Interviewer: What is the target?

Designer: It is a DUF4286 family protein from Bacteroidales, possibly just one domain of it. The binder is a nanobody.

Interviewer: And where is the site?

Designer: It spans a helical stretch and the neighboring strands. All structures and binding effects here come from computation, not measurement, and may be mistaken.

Interviewer: Here is the target sequence: MIVYNTTFHIHKDIVDECLEYLKNSYIPKASESGILYSPYLRRILDSRNEEGESFSVQFHTRDIDSLNEWVRKEGGALQQDLIGRYKEKIAGFSTLLEDIELPK

And the starting nanobody: QVQLVESGGGSVQAGGSLRLSCAASGVTGSIWIMGWFRQAPGKQREFVAAILVKTGSTYYADSVKGRFTITRDNAKNTMYLQMDSLKPEDTAVYYCNAYIFDRRGRLYLYWGQGTQVTVSS

A model of the two together, with the target as the first chain:
């Protein structure tokens, strides 16, 4: 199981609008194919300052090959839509996480 | 800072060939995926080809399979797109992109500036 986590840094002027966009457009579109599933949108605590605030959007996917397929087919277009809409008022990076089995 | 620079675009007659290059500079970590996209006037940017850097696995859009070949020179961080049997429908601005990890494991998507390919009938 792979978690595709993207941390967004959102300018204070657009936080509320951008969150609505993430909920209503970005997350549904990223999930359309079913390759990415179980989305979470989370506030990153203690990240608010004069410039803005940070949020995490997380998806699950089966394995790294599944994520590769989604990234090459869909990820670029979604990133372009987001950057085109908010330009310098949004920035971000992703972290790829793999499940490590925990003992019972 | 990471930069991607395309080159090799131009004009050719239908049936001709071109070779595009995409050079990556400023990479501090590792490149995961490099790819080519294209955008014709009035159309959305569409996937053309990609290469998974670690394994060398390649992927192509159905419209270019058998005509285009993506390769990479690991020593130079440079990707190539050999385009053969070109058709007027291949006319577009071609962009390279790359998903690149920094030293801390943060993944960023970078795009080049684009290079024009024009195929005359």
């Amino acid at each position: 199981m792979i978690v595709y986590n993207t941390t967004f840094h959102i300018h204070k002027d657009i936080v509320d609008e951008c969150l609505e966009y993430l909920k209503n457009s970005y997350i549904p579109k990223a999930s359309e194919s079913g390759i990415l599933y179980s989305p979470y949108l989370r506030r990153i605590l203690d990240s608010r300052n004069e410039e803005g605030e940070s949020f995490s959007v997380q998806f699950h996917t089966r394995d790294i090959d599944s994520l590769n397929e989604w990234v090459r087919k869909e990820g670029g277009a979604l990133q372009q839509d987001l950057i085109g809409r908010y330009k310098e008022k949004i920035a971000g990076f992703s972290t790829l996480l793999e499940d490590i089995e925990l003992p019972k | 800072q990471v930069q991607l620079v395309e080159s090799g675009g131009g004009s050719v007659q239908a049936g001709g060939s071109l070779r595009l290059s995409c050079a990556a500079s400023g990479v501090t970590g590792s490149i995961w995926i490099m790819g080519w996209f294209r955008q014709a006037p009035g159309k959305q940017r569409e996937f053309v080809a990609a290469i998974l850097v670690k394994t060398g696995s390649t992927y192509y859009a159905d419209s270019v399979k058998g005509r285009f070949t993506i390769t990479r020179d690991n020593a130079k961080n440079t990707m190539y797109l050999q385009m053969d049997s070109l058709k007027p429908e291949d006319t577009a601005v071609y962009y390279c992109n790359a998903y690149i990890f920094d030293r801390r494991g943060r993944l960023y998507l970078y795009w080049g500036q684009g290079t024009q390919v024009t195929v005359s009938s």

How do they meet?

Designer: Numbering runs sequentially along each chain, not by an antibody scheme. The nanobody's CDR1 and CDR2 face the target's helical residues around N68, V71 and R72. CDR3 reaches the target's Q79 and runs along its strand at F93, S94 and L96. Each step edits the baseline, the best nanobody so far.

Interviewer: What happens with L52->I + Y59->F + F101->Y?

Designer: The calculation strongly disfavors it. In CDR2, position 52 still only grazes the target's N68, and F59 keeps tyrosine's contact with R72. In CDR3, Y101 largely loses the hold phenylalanine has on the target's L96, perhaps because a hydroxyl suits that greasy spot poorly. The pose also shifts, and framework W111 loses its hydrogen bond to the target's Q79.

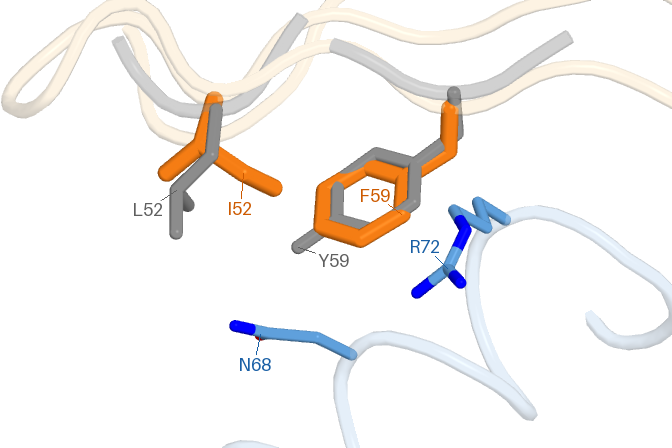
Y59->F and L52->I near N68 and R72, with old side chains in gray, new ones in orange and target residues in blue. The close-ups each come from a single predicted structure, whose polar contacts are dashed; only those that persist from model to model count as bonds in the text.

Interviewer: And W32->F + A50->Q?

Designer: That is predicted to bind better, and it becomes the baseline. Q50 in CDR2 adds a hydrogen bond to the target's R72, which alanine's methyl group cannot offer. The smaller F32 in CDR1 keeps the target's I64 and L96 but gives up L67, N68 and V71. Elsewhere, framework F37 meets the target's G76, Y99 switches its hydrogen bond from the G76 backbone to Q79, and W111 loses its own to Q79. The bond to R72 plausibly helps, though neither edit is isolated.

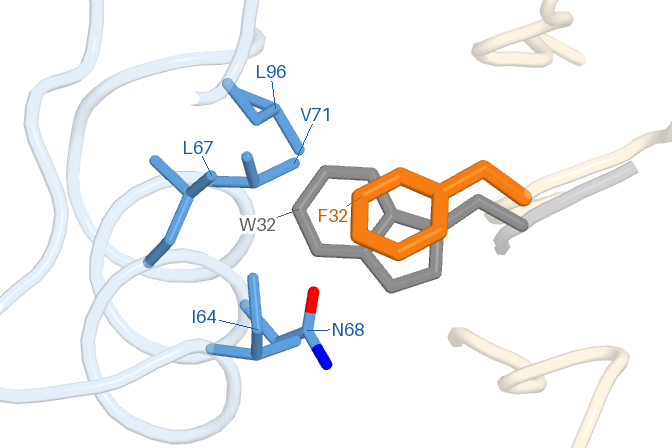
W32->F beside the target's I64, L67, N68, V71 and L96.

Interviewer: How does Q50->W + Y59->K fare?

Designer: Predicted binding is far worse, and no reliable pose emerges. Both original residues touch the target's R72. Tryptophan replaces its hydrogen-bond partner with a bulky ring, and lysine brings a positive charge toward it, so crowding and repulsion are both possible.

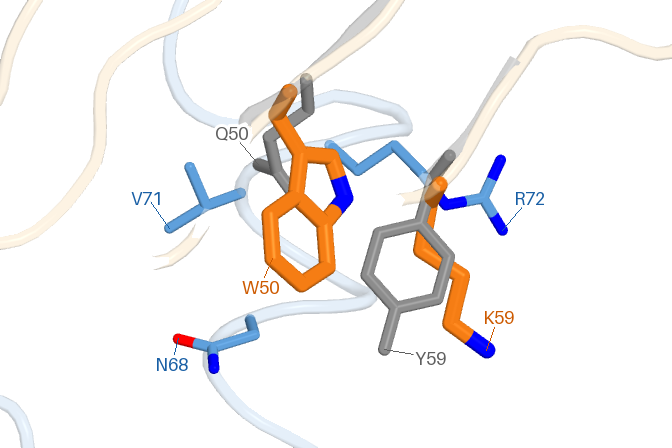
Q50->W and Y59->K with the target's N68, V71 and R72.

Interviewer: What about L52->F + Y59->I?

Designer: It is heavily disfavored, with no trustworthy placement of the nanobody. In the baseline, L52 rests against the target's N68 and Y59 against R72. Phenylalanine may fit the first spot badly, while isoleucine lacks a flat face to lay against arginine.

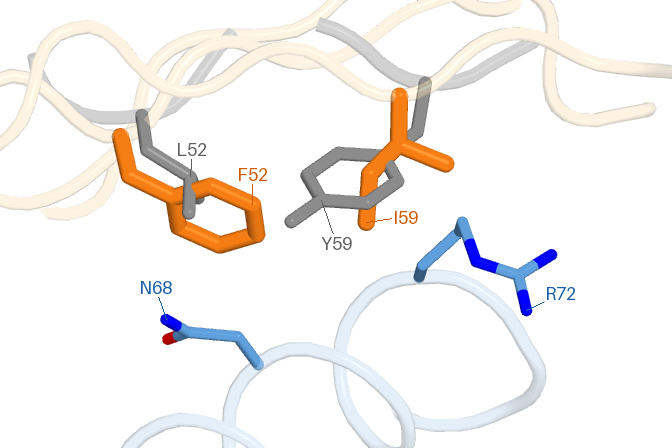
L52->F and Y59->I near the target's N68 and R72.

Interviewer: Take Q50->A + Y108->F.

Designer: The prediction is much worse. A50 still touches the target's R72, but the hydrogen bond is gone. In CDR3, F108 keeps the target's F93 and loses G92. Both edits strip away a polar group, and either could account for the drop.

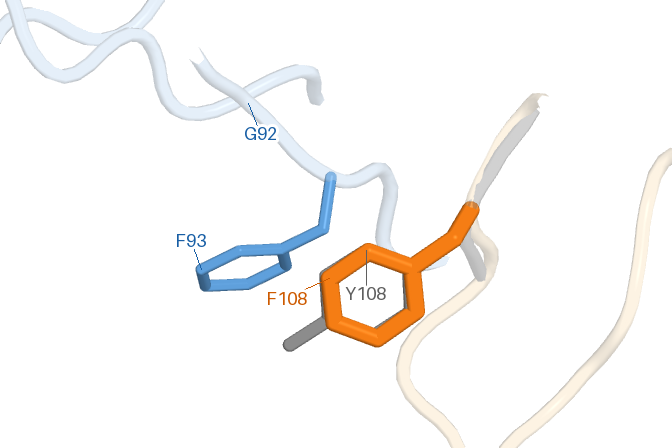
Y108->F alongside the target's G92 and F93.

Interviewer: What comes of F32->P + L52->F?

Designer: It is strongly disfavored, and the complex has no dependable pose. Proline removes the ring lying against the target's I64 and L96 and may distort CDR1. F52 again replaces the leucine beside the target's N68, so the blame cannot be assigned.

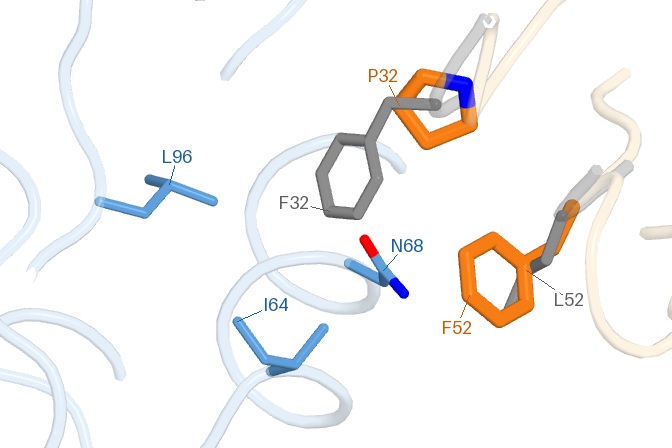
F32->P and L52->F with the target's I64, N68 and L96.

Interviewer: And Y99->T + L109->Q in CDR3?

Designer: That is predicted to bind far worse, without a convincing pose. Y99 leans on the target's V71 and hydrogen-bonds to Q79, and threonine is probably too short to do both. Glutamine also makes position 109 polar where leucine gives the target's Q79 a nonpolar surface.

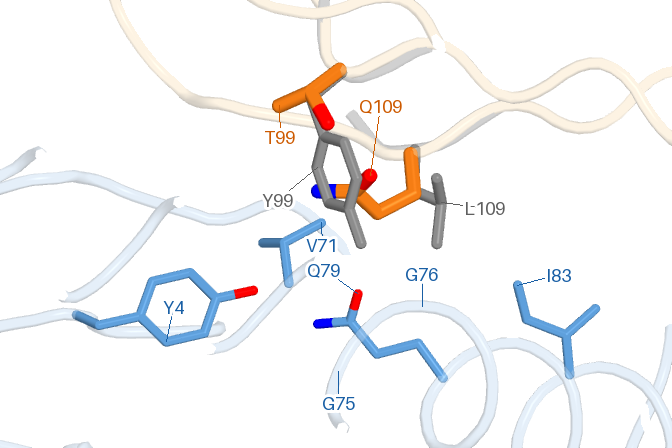
Y99->T and L109->Q, laid onto the baseline pose, near the target's V71, G76 and Q79.

Interviewer: How about Q50->L + L107->N?

Designer: The calculation disfavors it sharply and cannot settle on a pose. Leucine at 50 has no way to hydrogen-bond with the target's R72. L107 in CDR3 pairs backbone to backbone with the target's S94, while its side chain contacts S94 and L96. Asparagine could keep the backbone bond in principle, but is a poor partner for L96.

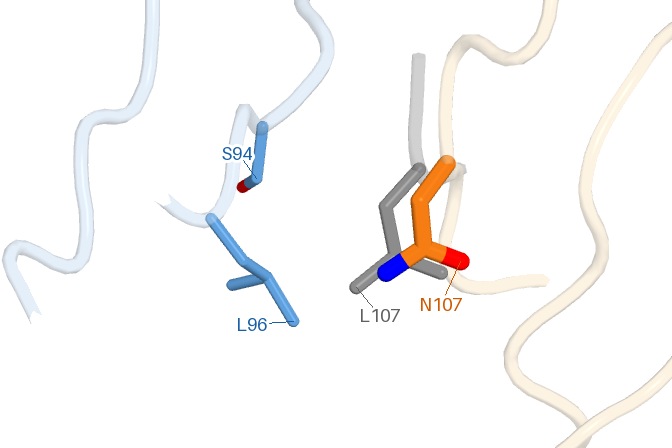
L107->N, laid onto the baseline pose, by the target's S94 and L96.

Interviewer: What does I33->S + Q50->A do?

Designer: Computed binding falls a long way. Serine in CDR1, like isoleucine, only brushes the target's N68 and V71. F32 gains contact with N68, but Y108 loses the target's G92, and A50 again forfeits the hydrogen bond to R72. That recurring loss suggests the bond matters, though it always comes with another edit.

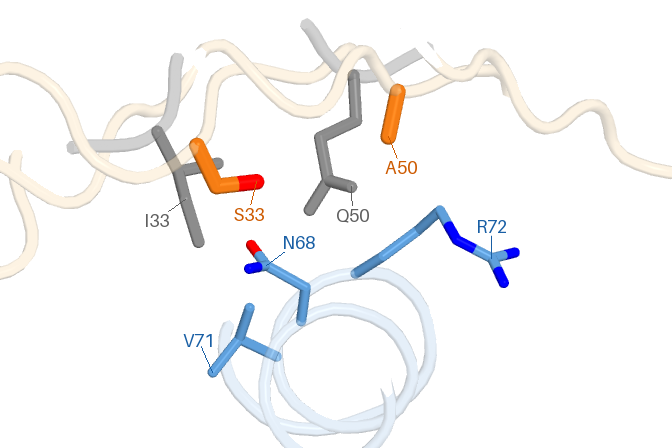
Q50->A and I33->S near the target's N68, V71 and R72.

Interviewer: Suppose we have Y99->H + L109->Y.

Designer: It is predicted to bind worse. Y109 keeps the target's Q79, adds contact with Y4, and hydrogen-bonds to Y4 and S94. H99 stays against the target's V71 but loses the bond to Q79. That loss may outweigh the gains, or the larger ring may carry its own cost. New hydrogen bonds do not guarantee a better design.

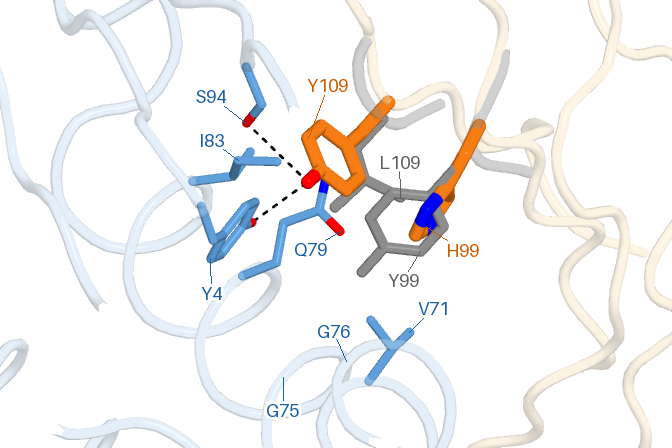
L109->Y and Y99->H with the target's Y4, V71, Q79 and S94.

Interviewer: And L52->P + Y99->S + Y108->D?

Designer: The set is heavily disfavored, leaving the pose uncertain. It removes the leucine beside the target's N68, the ring spanning V71 and Q79, and the ring against G92 and F93. Small or charged replacements probably cannot cover those surfaces, and proline may also bend CDR2.

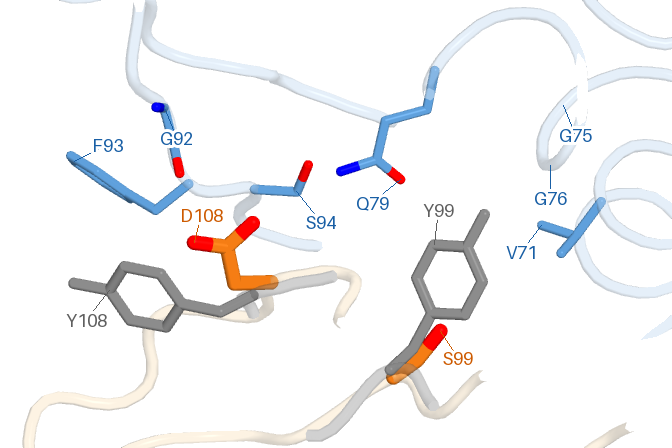
Y108->D and Y99->S near the target's V71, Q79, G92 and F93.

Interviewer: What is the result for L52->D + L107->K?

Designer: Much worse predicted binding, again with no reliable arrangement. Both leucines become charged, one by the target's N68 and the other by S94 and L96. Burying a charge costs it its surrounding water, and none of those neighbors offers an opposite charge in return.

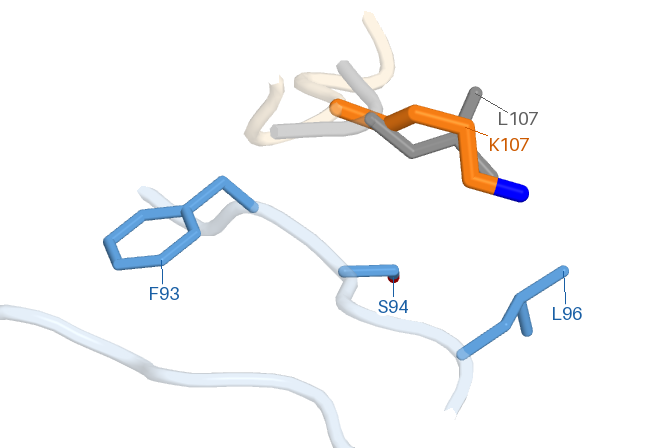
L107->K beside the target's F93, S94 and L96.

Interviewer: How does G105->S + L109->I come out?

Designer: The calculation favors it, so both edits join the baseline. S105 in CDR3 lightly touches the target's T95 as well as S94, and I109 keeps leucine's contact with Q79. Such small contact changes hardly explain the gain. Serine and the branched isoleucine might steady the loop, but that is inference.

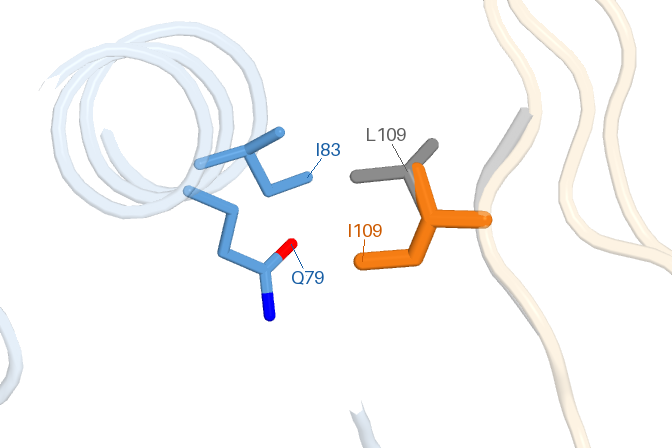
L109->I near the target's Q79 and I83.

Interviewer: What about Y59->F + S105->Y + L107->N?

Designer: It is predicted to bind far worse, and no credible pose appears. F59 drops the hydroxyl from the ring beside the target's R72. Y105 adds bulk where serine skims the target's S94 and T95, and N107 again removes the nonpolar partner for L96. Any of these could contribute.

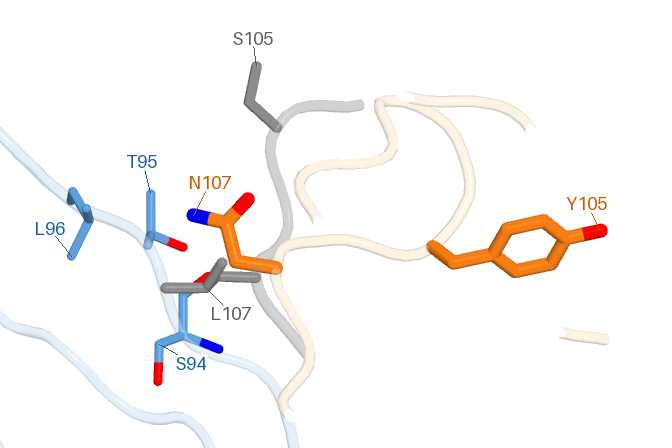
L107->N and S105->Y, laid onto the baseline pose, along the target's S94, T95 and L96.

Interviewer: And F32->I + I33->N + K54->R?

Designer: This is favored by the calculation and becomes the baseline. N33 keeps isoleucine's contact with the target's N68 and adds a hydrogen bond, as one amide can with another. I32 gives up the target's I64 and L96 and only grazes N68, so those ring contacts appear dispensable here. Position 54 in CDR2 has no lasting target contact either way. The new bond is a plausible cause, but it is not isolated.

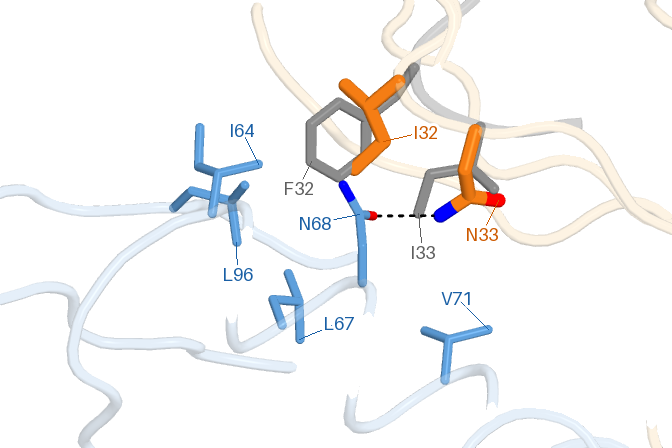
F32->I and I33->N with the target's I64, L67, N68, V71 and L96.

Interviewer: What happens with Y59->Q + L107->T + I109->Y?

Designer: The calculation disfavors it by a wide margin and yields no firm pose. The target's R72 loses an aromatic neighbor, and threonine offers L96 less nonpolar surface than leucine does. Tyrosine also adds bulk beside the target's Q79, as it does in an earlier disfavored pair.

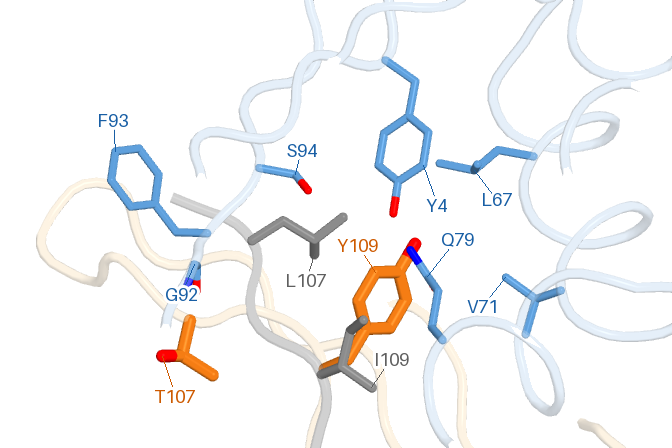
L107->T and I109->Y, laid onto the baseline pose, near the target's Y4, Q79, F93 and S94.

Interviewer: And S105->Y + L107->P?

Designer: Binding is predicted to be much worse, with the pose unresolved. Proline lacks a backbone NH and restricts the chain, which could disrupt pairing with the target's S94. Tyrosine at 105 may also crowd the target's S94 and T95.

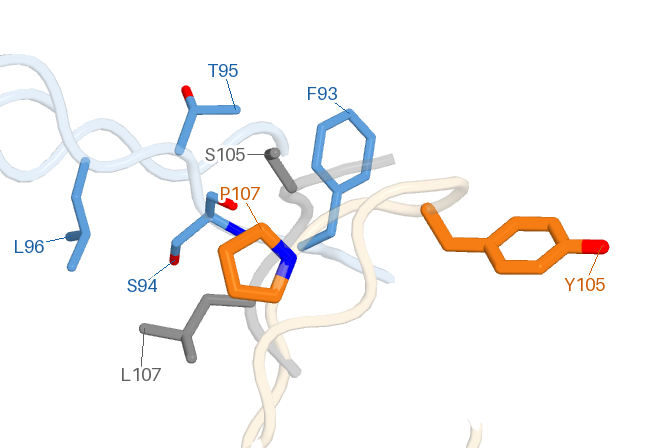
L107->P and S105->Y, laid onto the baseline pose, by the target's F93, S94, T95 and L96.

Interviewer: Which design is best overall?

Designer: The one that differs from the start by W32->I + I33->N + A50->Q + K54->R + G105->S + L109->I. It is predicted to bind far better than the starting nanobody, and its interface is modelled with confidence.

Its sequence is: QVQLVESGGGSVQAGGSLRLSCAASGVTGSIINMGWFRQAPGKQREFVAQILVRTGSTYYADSVKGRFTITRDNAKNTMYLQMDSLKPEDTAVYYCNAYIFDRRSRLYIYWGQGTQVTVSS

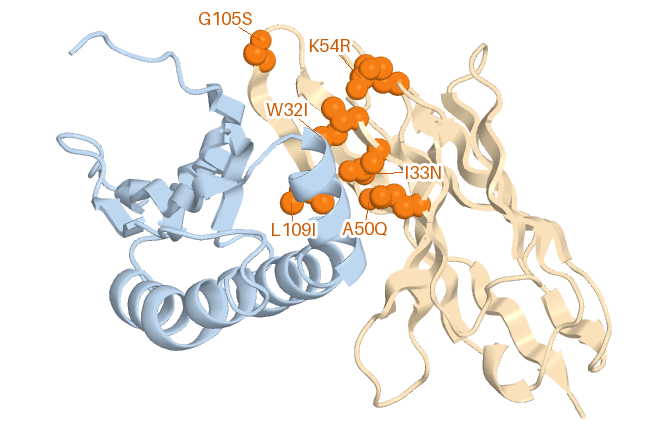
The whole final complex, with the target in pale blue, the nanobody in pale orange and side chains that differ from the start as orange spheres.

Interviewer: So what does this target want from a binder?

Designer: With the caveat that edits always come in groups, the predictions favor amides facing the target's helix: N33 bonding to N68, and Q50 bonding to R72 and the N68 backbone. They also favor keeping L52 against the target's N68, F47 and Y59 around R72, and Y99 between V71 and Q79. Framework F37, R45 and W111 cover the target's G76 and Q80.

In CDR3, they favor L107 paired with the target's S94 backbone, with its side chain and F101 against L96. R106 and Y108 lie on the target's F93, an aliphatic residue at 109 meets Q79, and 105 stays small.

They weigh against prolines in these loops, charges in place of L52 or L107, shorter residues at 99, and replacing Q50 with a side chain that cannot bond to the target's R72. Even swaps between tyrosine and phenylalanine at 59, 101 and 108 appear only in disfavored designs.